Mutating a Minibinder Against a RelE/ParE Family Toxin

The starting design was a 71-residue minibinder that laid its second helix and a nearby loop against a strand and helices of its target, a RelE/ParE family toxin from a type II toxin-antitoxin system. All structures and effects described here were computed rather than measured, and real binding may differ.

Target sequence: MYELKFDKNAADFLNKLEKEDKERIWDKLQQCKLNPFHFLEHLEDIEGFKLRVGDYRVVVDVDRTNNILHILKIGHRKNIYEN

Starting binder sequence: QIRVDPNVSSQYQLRLNDDGTVTLKRKDGKEVLITEPAKTAKELKEALTRVLRKNGFSDIDIAIIKTGVSQ

Predicted complex (target, then binder):
């Protein structure tokens, strides 16, 4: 089972969300810990993965060596592509 | 040896105390002392979970706070 580690900006974005959206993202992240490649999609132009949760996207780096899911960015689907 | 990143989020800061305990500082200035000294990062994360749950923190906040603990 993977451990979650949050980048500071991802944590801050998550803390600003309405309770319902925060919980939906949290629940999906718990599912990812058990089976990450079932839910994660490769990013098209760069190294890394994304997780879709309603109107939100989560950018994830998978560290298979240490079993860590690094949560790099959380944003609305329109804003997440502004890397 | 345990390392603590003081800047886990804008809402929380961690500090490793001289006696091996940890202080969590909230944005409002209020502090929570994790009184269970720990020798490993695993032990500290377990102590954080127990103490913060008793103090009404959500599992989301606890997971964010635990990000600041490393070996």
């Amino acid at each position: 089972m993977y451990e979650l580690k949050f980048d500071k900006n991802a944590a801050d974005f998550l803390n600003k969300l309405e309770k319902e959206d925060k919980e939906r993202i949290w629940d999906k992240l718990q599912q990812c810990k058990l089976n990450p490649f079932h839910f994660l999609e490769h990013l098209e132009d760069i190294e890394g993965f994304k997780l879709r949760v309603g109107d939100y996207r989560v950018v994830v780096d998978v560290d298979r060596t240490n079993n860590i899911l690094h949560i790099l960015k959380i944003g609305h689907r329109k804003n997440i592509y502004e890397n | 040896q345990i390392r603590v990143d003081p800047n886990v989020s804008s809402q929380y800061q961690l500090r490793l105390n001289d006696d091996g305990t940890v202080t969590l500082k909230r944005k409002d200035g209020k502090e929570v002392l994790i009184t269970e000294p720990a020798k490993t990062a695993k032990e500290l994360k377990e102590a954080l979970t127990r103490v913060l749950r008793k103090n009404g923190f959500s599992d989301i906040d606890i997971a964010i706070i635990k990000t600041g603990v490393s070996q």

Along the binder's second helix, D59 and A63 rested against target W26, I60 met target L14, K22 and W26, and I64 lay against target F6 and A11. Binder T67 touched target K5 and F6 and hydrogen-bonded to the F6 backbone. In the binder's loops, S10 hydrogen-bonded to target K8 and D12, and the backbone of V69 to target K5. From the first helix, binder K45 formed a salt bridge with target E3 while lying near the like charge of target K5. Each mutant was made from the best design so far, called the baseline, and compared with it.

1. The first mutant was S10Q+T67V. Binder S10 had hydrogen-bonded to target K8 and D12, and binder T67 to the backbone of target F6. Versus the baseline, the mutant was predicted to bind far worse, and it was discarded. It could not be placed on the target with confidence. Valine has threonine's shape without its hydroxyl, so losing the bond to F6 was a plausible cause, although the longer glutamine may also have contributed.

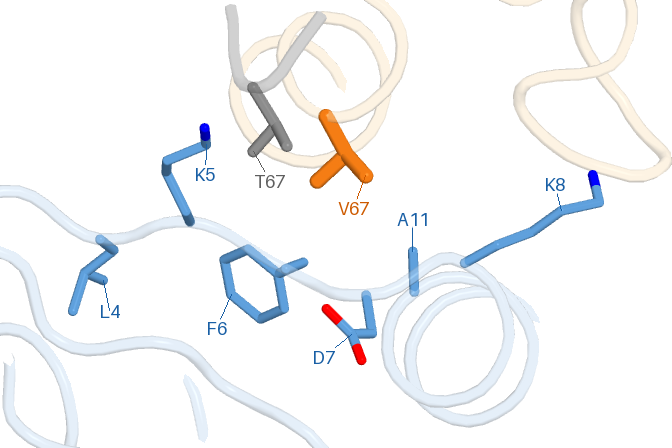
T67V beside target K5, F6 and their neighbours, with the old side chain in gray, the new one in orange and target residues in blue. Dashes in these pictures mark polar contacts in a single prediction; the text counts only contacts that most of the models share.

2. T67S removed a methyl group from the threonine that touched target K5 and F6. The mutation was predicted to make the design bind far better, and this mutant became the baseline. Serine kept both contacts and the hydrogen bond to the F6 backbone, while binder K45 no longer lay close to target K5. The site probably suited a hydroxyl on the smallest possible side chain, and reduced repulsion between the lysines may have helped.

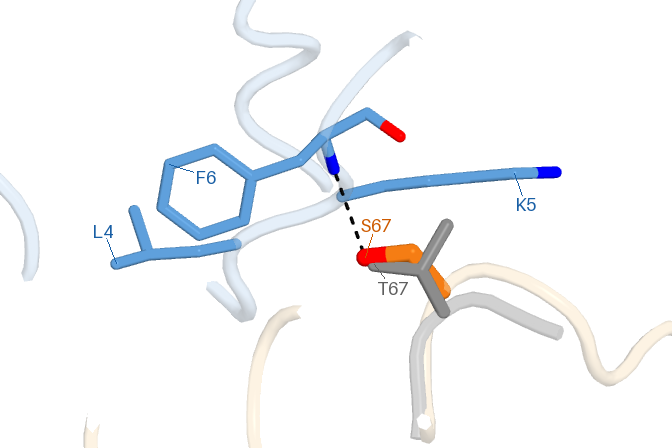
T67S beside target L4, K5 and F6.

3. A63V+S67D changed the alanine against target W26 and the serine bonded to the backbone of target F6. The pair left a much weaker predicted binder and was dropped. No reliable complex emerged. A charged aspartate cannot donate a hydrogen bond as serine can and is costly to bury, while valine may have crowded W26. Either could have been responsible.

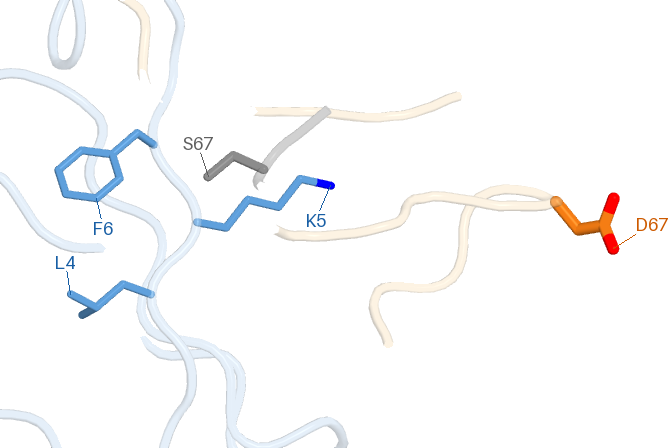
S67D laid onto the earlier design's pose, beside target L4, K5 and F6.

4. K45R+I60K altered the lysine paired with target E3 and the isoleucine resting against target K22 and W26. According to the prediction, the mutant was far worse at holding the target, so the baseline stood. Its position on the target was uncertain. Arginine could in principle preserve the salt bridge, which cast more suspicion on the positive charge that I60K brought near target K22, but neither mutation was tested alone.

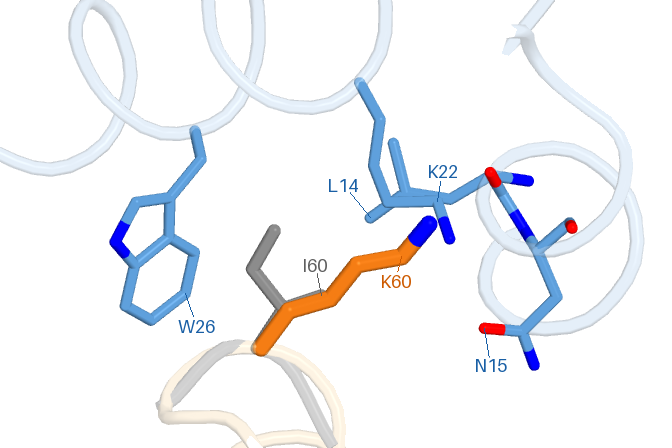
I60K laid onto the earlier design's pose, among target L14, N15, K22 and W26.

5. N7R replaced a loop asparagine that lay against target K8. Compared with the baseline, it was expected to bind worse and was not kept. The arginine put its positive charge close to that of K8, and the repulsion probably outweighed a closer contact gained between binder Q11 and target N15.

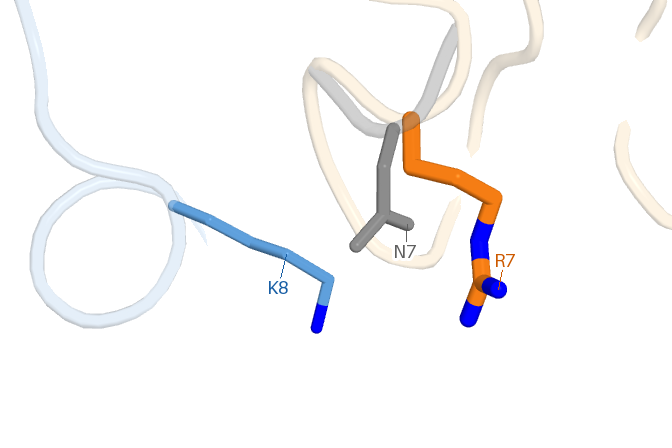
N7R beside target K8.

6. S10D+A63V changed the serine bonded to target K8 and D12 and the alanine against target W26. Together the mutations made modelled binding far worse, and both were abandoned. No dependable contacts could be read. Aspartate might have repelled target D12, and valine is both bulkier than alanine and less comfortable in a helix. A63V had now appeared in two poorly ranked mutants, but its own share was unknown.

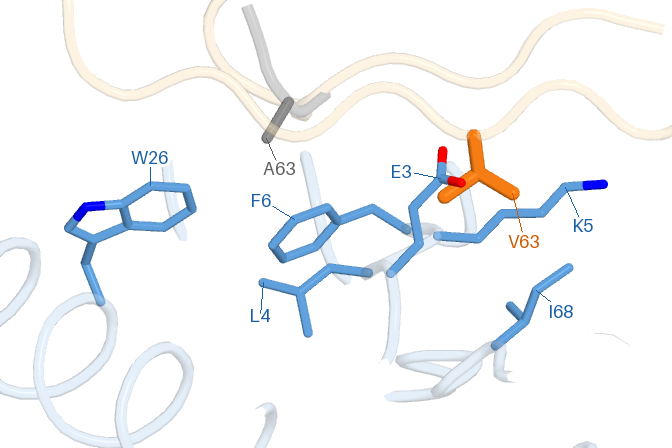
A63V laid onto the earlier design's pose, with target L4, F6 and W26 among the residues drawn.

7. Q11H replaced a loop glutamine that only grazed target N15. It left the design a weaker binder in the prediction, and glutamine was retained. Histidine actually lay more fully against N15, so the contacts did not explain the loss. Added contact was evidently no guarantee of a better design.

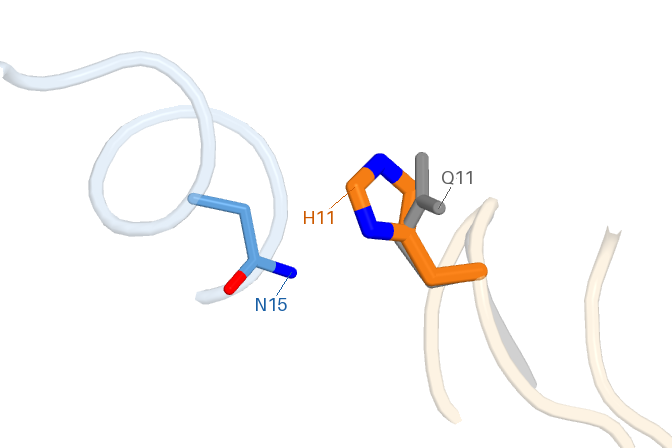
Q11H beside target N15.

8. N7V+I64K changed the asparagine next to target K8 and the isoleucine covering target F6 and A11. By the prediction, this mutant held the target far less well, and it was set aside. It found no convincing seat on the target. Placing a charged lysine against two nonpolar residues seemed the likelier cause, though an effect of N7V could not be excluded.

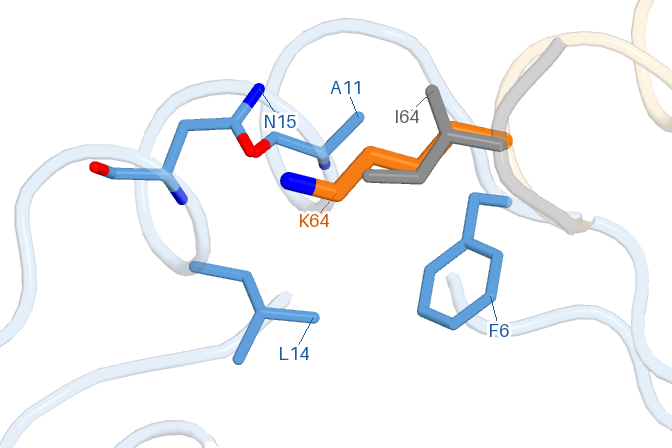
I64K laid onto the earlier design's pose, among target F6, A11, L14 and N15.

9. D59F put an aromatic ring in place of the aspartate lying against target W26. Against the baseline, it was computed to bind far worse, and aspartate stayed. Although phenylalanine might seem a natural partner for tryptophan, no trustworthy arrangement of the two proteins appeared. The ring may have been too large, or the aspartate may have been stabilizing the beginning of its helix, where negative charge is generally favorable.

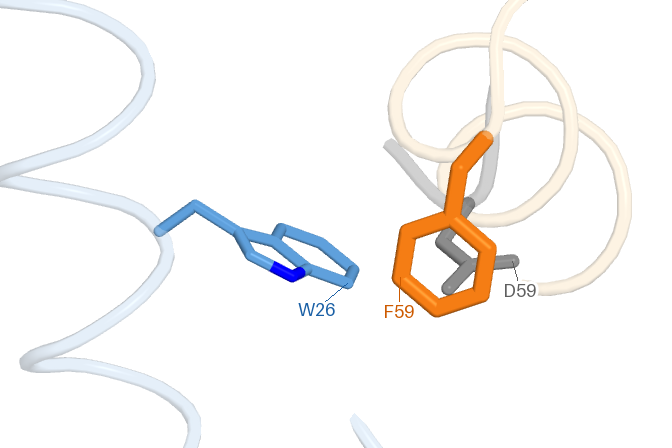
D59F beside target W26.

10. I60S+I64L changed two isoleucines, the first touching target K22 and W26 and the second target F6 and A11. The result was a much weaker predicted binder, and neither mutation was kept. How it would dock was unresolved. Serine would remove much of the nonpolar surface offered to W26, while leucine, with its different branching, might have fitted F6 less well. The two effects could not be separated.

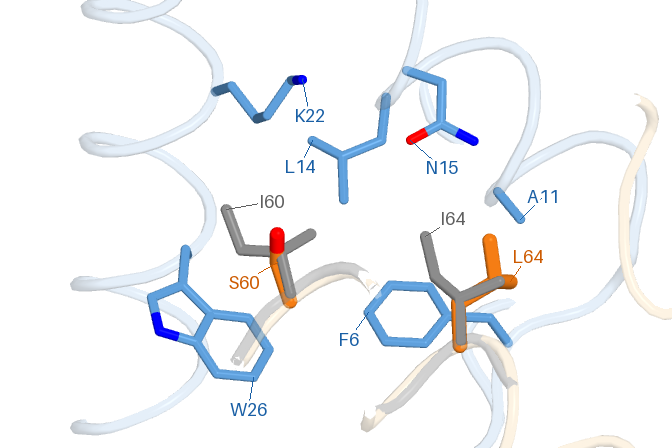
I60S+I64L laid onto the earlier design's pose, among target F6, A11, L14, N15, K22 and W26.

11. V8I enlarged a loop valine that brushed target K8 and A11. It made little difference to predicted binding, and the baseline was unchanged. Isoleucine touched the same residues just as lightly. Elsewhere, binder Q11 settled against target N15 and binder S10 lost its hydrogen bond to target K8. Position 8 was probably too peripheral for one extra carbon to matter.

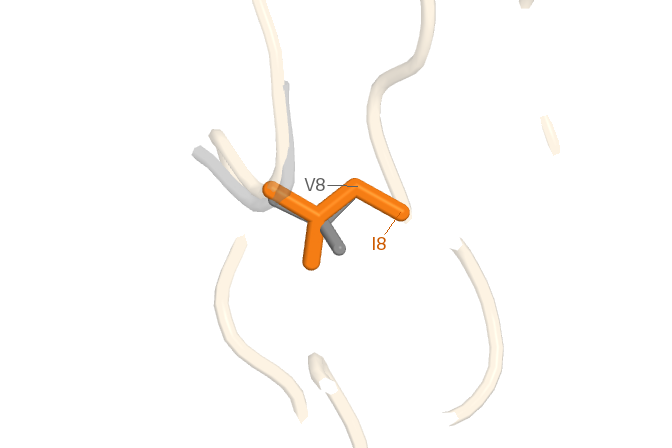
V8I, with no target residue close enough to be drawn.

12. I64Y replaced the isoleucine against target F6 and A11 with tyrosine. According to the prediction, this made the binder far worse at holding the target, and it was rejected. The complex could no longer be modelled with confidence. Here position 64 had been changed alone, which showed that it mattered. A space suited to a compact aliphatic side chain probably could not take a large ring with a polar tip.

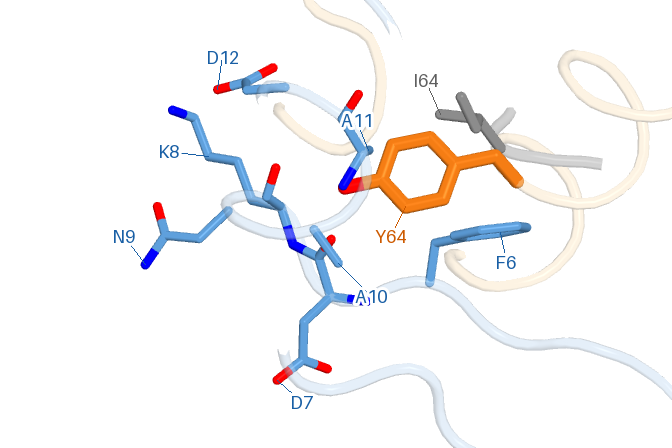
I64Y laid onto the earlier design's pose, beside the target segment from F6 to D12.

13. S9E changed a loop serine in glancing contact with target K8, A11, D12 and N15. Relative to the baseline, the mutant was predicted to bind far worse and went no further. Its placement was too doubtful to show new contacts. Glutamate might have paired with K8, but the outcome suggested that crowding or repulsion from D12 prevailed. A light contact did not necessarily mean room to spare.

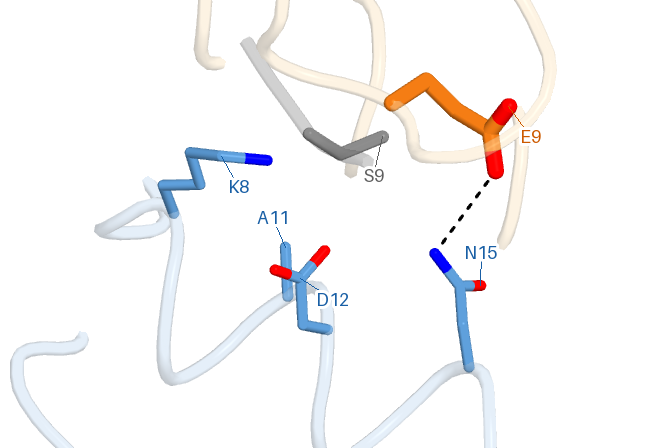
S9E among target K8, A11, D12 and N15.

14. S10N+I60M changed the serine bonded to target K8 and D12 and the isoleucine against target K22 and W26. Computed binding was about the same, and the pair was not adopted. Asparagine preserved the hydrogen bonds and also leaned against D12. Methionine kept K22 and W26 and reached target L14, while binder Q11 lay more fully against target N15. Both mutations were probably tolerated because they conserved the local chemistry, neutral and polar at position 10 and hydrophobic at position 60.

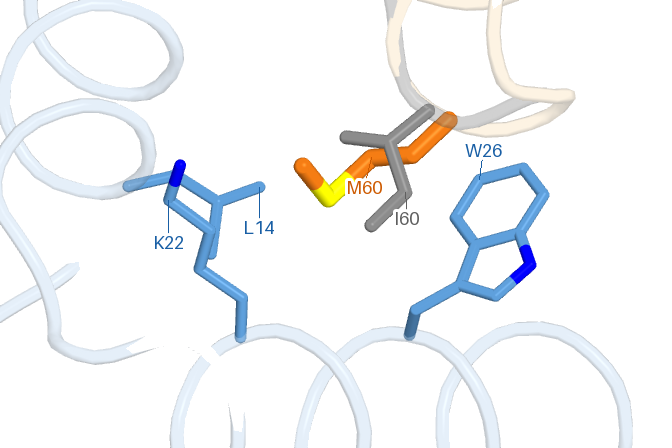
I60M among target L14, K22 and W26.

15. Y12F+E36D altered a residue in the binder's first strand and another in a loop, neither in steady contact with the target. The pair left the design a stronger predicted binder and joined T67S in the baseline. The new residues made no steady contact either, so the interface did not explain the gain. An effect on the binder's own fold was possible, but it could not be assigned to either mutation.

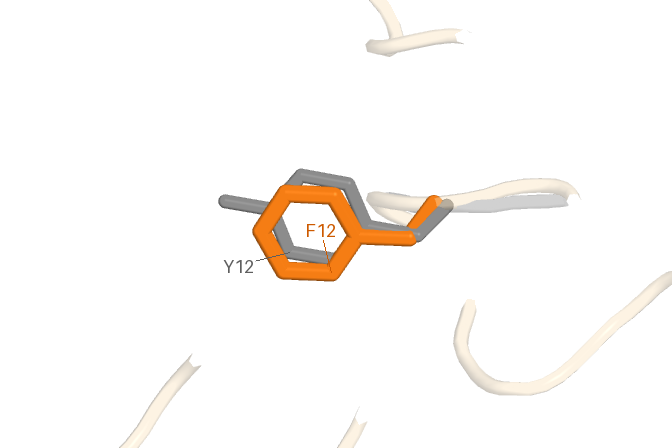
Y12F, with no target residue near enough to be shown.

16. Q11N+S67W shortened the glutamine that skimmed target N15 and replaced the serine against target K5 and F6. The prediction made this mutant far worse at holding the target, and it was discarded. No well-defined binding arrangement remained. Tryptophan lacks the hydroxyl and was probably much too large for a site where serine had outperformed threonine, although Q11N may have added to the loss.

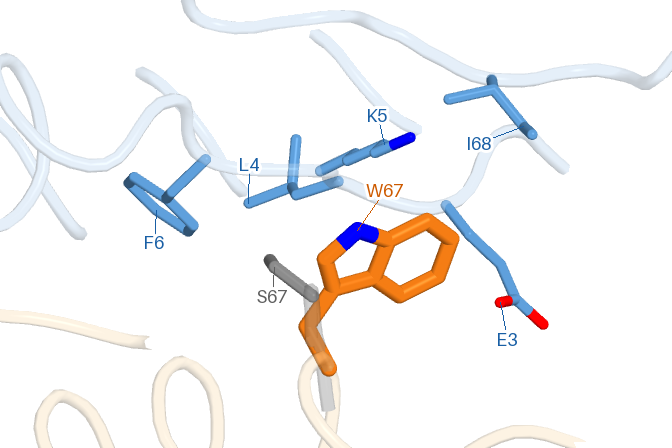
S67W beside target E3, L4, K5, F6 and I68.

17. S67V changed only the serine that hydrogen-bonded to the backbone of target F6. Versus the baseline, it was expected to bind far worse, and serine remained. The mutant could not be seated reliably. Valine restored the branching of threonine and removed the hydroxyl, so it probably both crowded the target strand and left a backbone group without a partner.

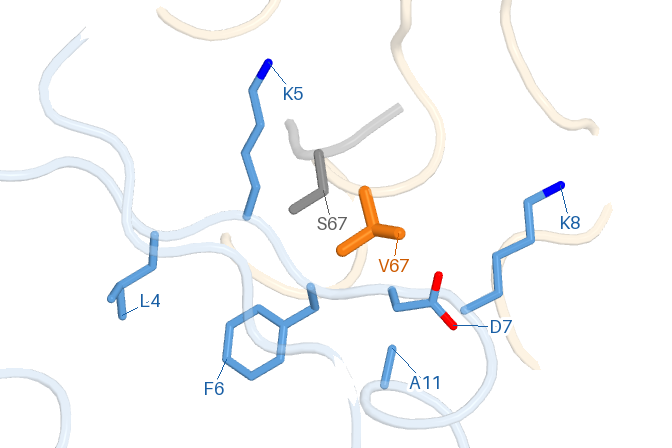
S67V beside target L4, K5, F6, D7, K8 and A11.

The best design overall was mutant 15, carrying Y12F+E36D+T67S. It was predicted to bind far better than the starting design, and its interface was modelled with confidence.

Final binder sequence: QIRVDPNVSSQFQLRLNDDGTVTLKRKDGKEVLITDPAKTAKELKEALTRVLRKNGFSDIDIAIIKSGVSQ

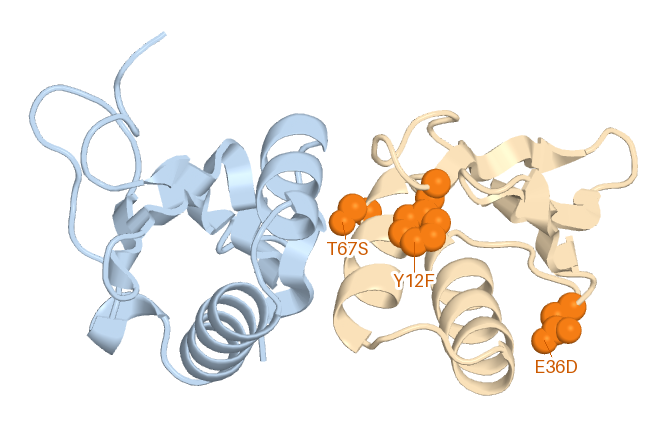
The whole final complex, with the target in pale blue, the binder in pale orange and the side chains changed by Y12F+E36D+T67S as orange spheres.

Against this target, the predictions favored an interface carried by the binder's second helix. The clearest preference was at position 67, for a small side chain able to hydrogen-bond to the backbone of target F6. Serine did far better there than threonine or valine, and the double mutants containing aspartate or tryptophan fared very poorly. The favored designs also kept isoleucine at 64 against target F6 and A11, and aspartate at 59 and alanine at 63 against target W26. Position 60, facing target L14, K22 and W26, appeared to suit a sizeable hydrophobic residue such as isoleucine or methionine.

Around that helix, the favored designs had a neutral hydrogen-bonding residue at binder position 10 for target D12, and retained binder K45 opposite target E3. Away from the interface, Y12F+E36D helped as a pair. The predictions argued against phenylalanine at binder position 59, tyrosine at 64 and histidine at 11, and against placing like charges together, as with binder R7 near target K8 or, presumably, binder E9 near target D12. On the less certain evidence of double mutants, they also disfavored polar or charged replacements for the hydrophobic residues at binder positions 60 and 64.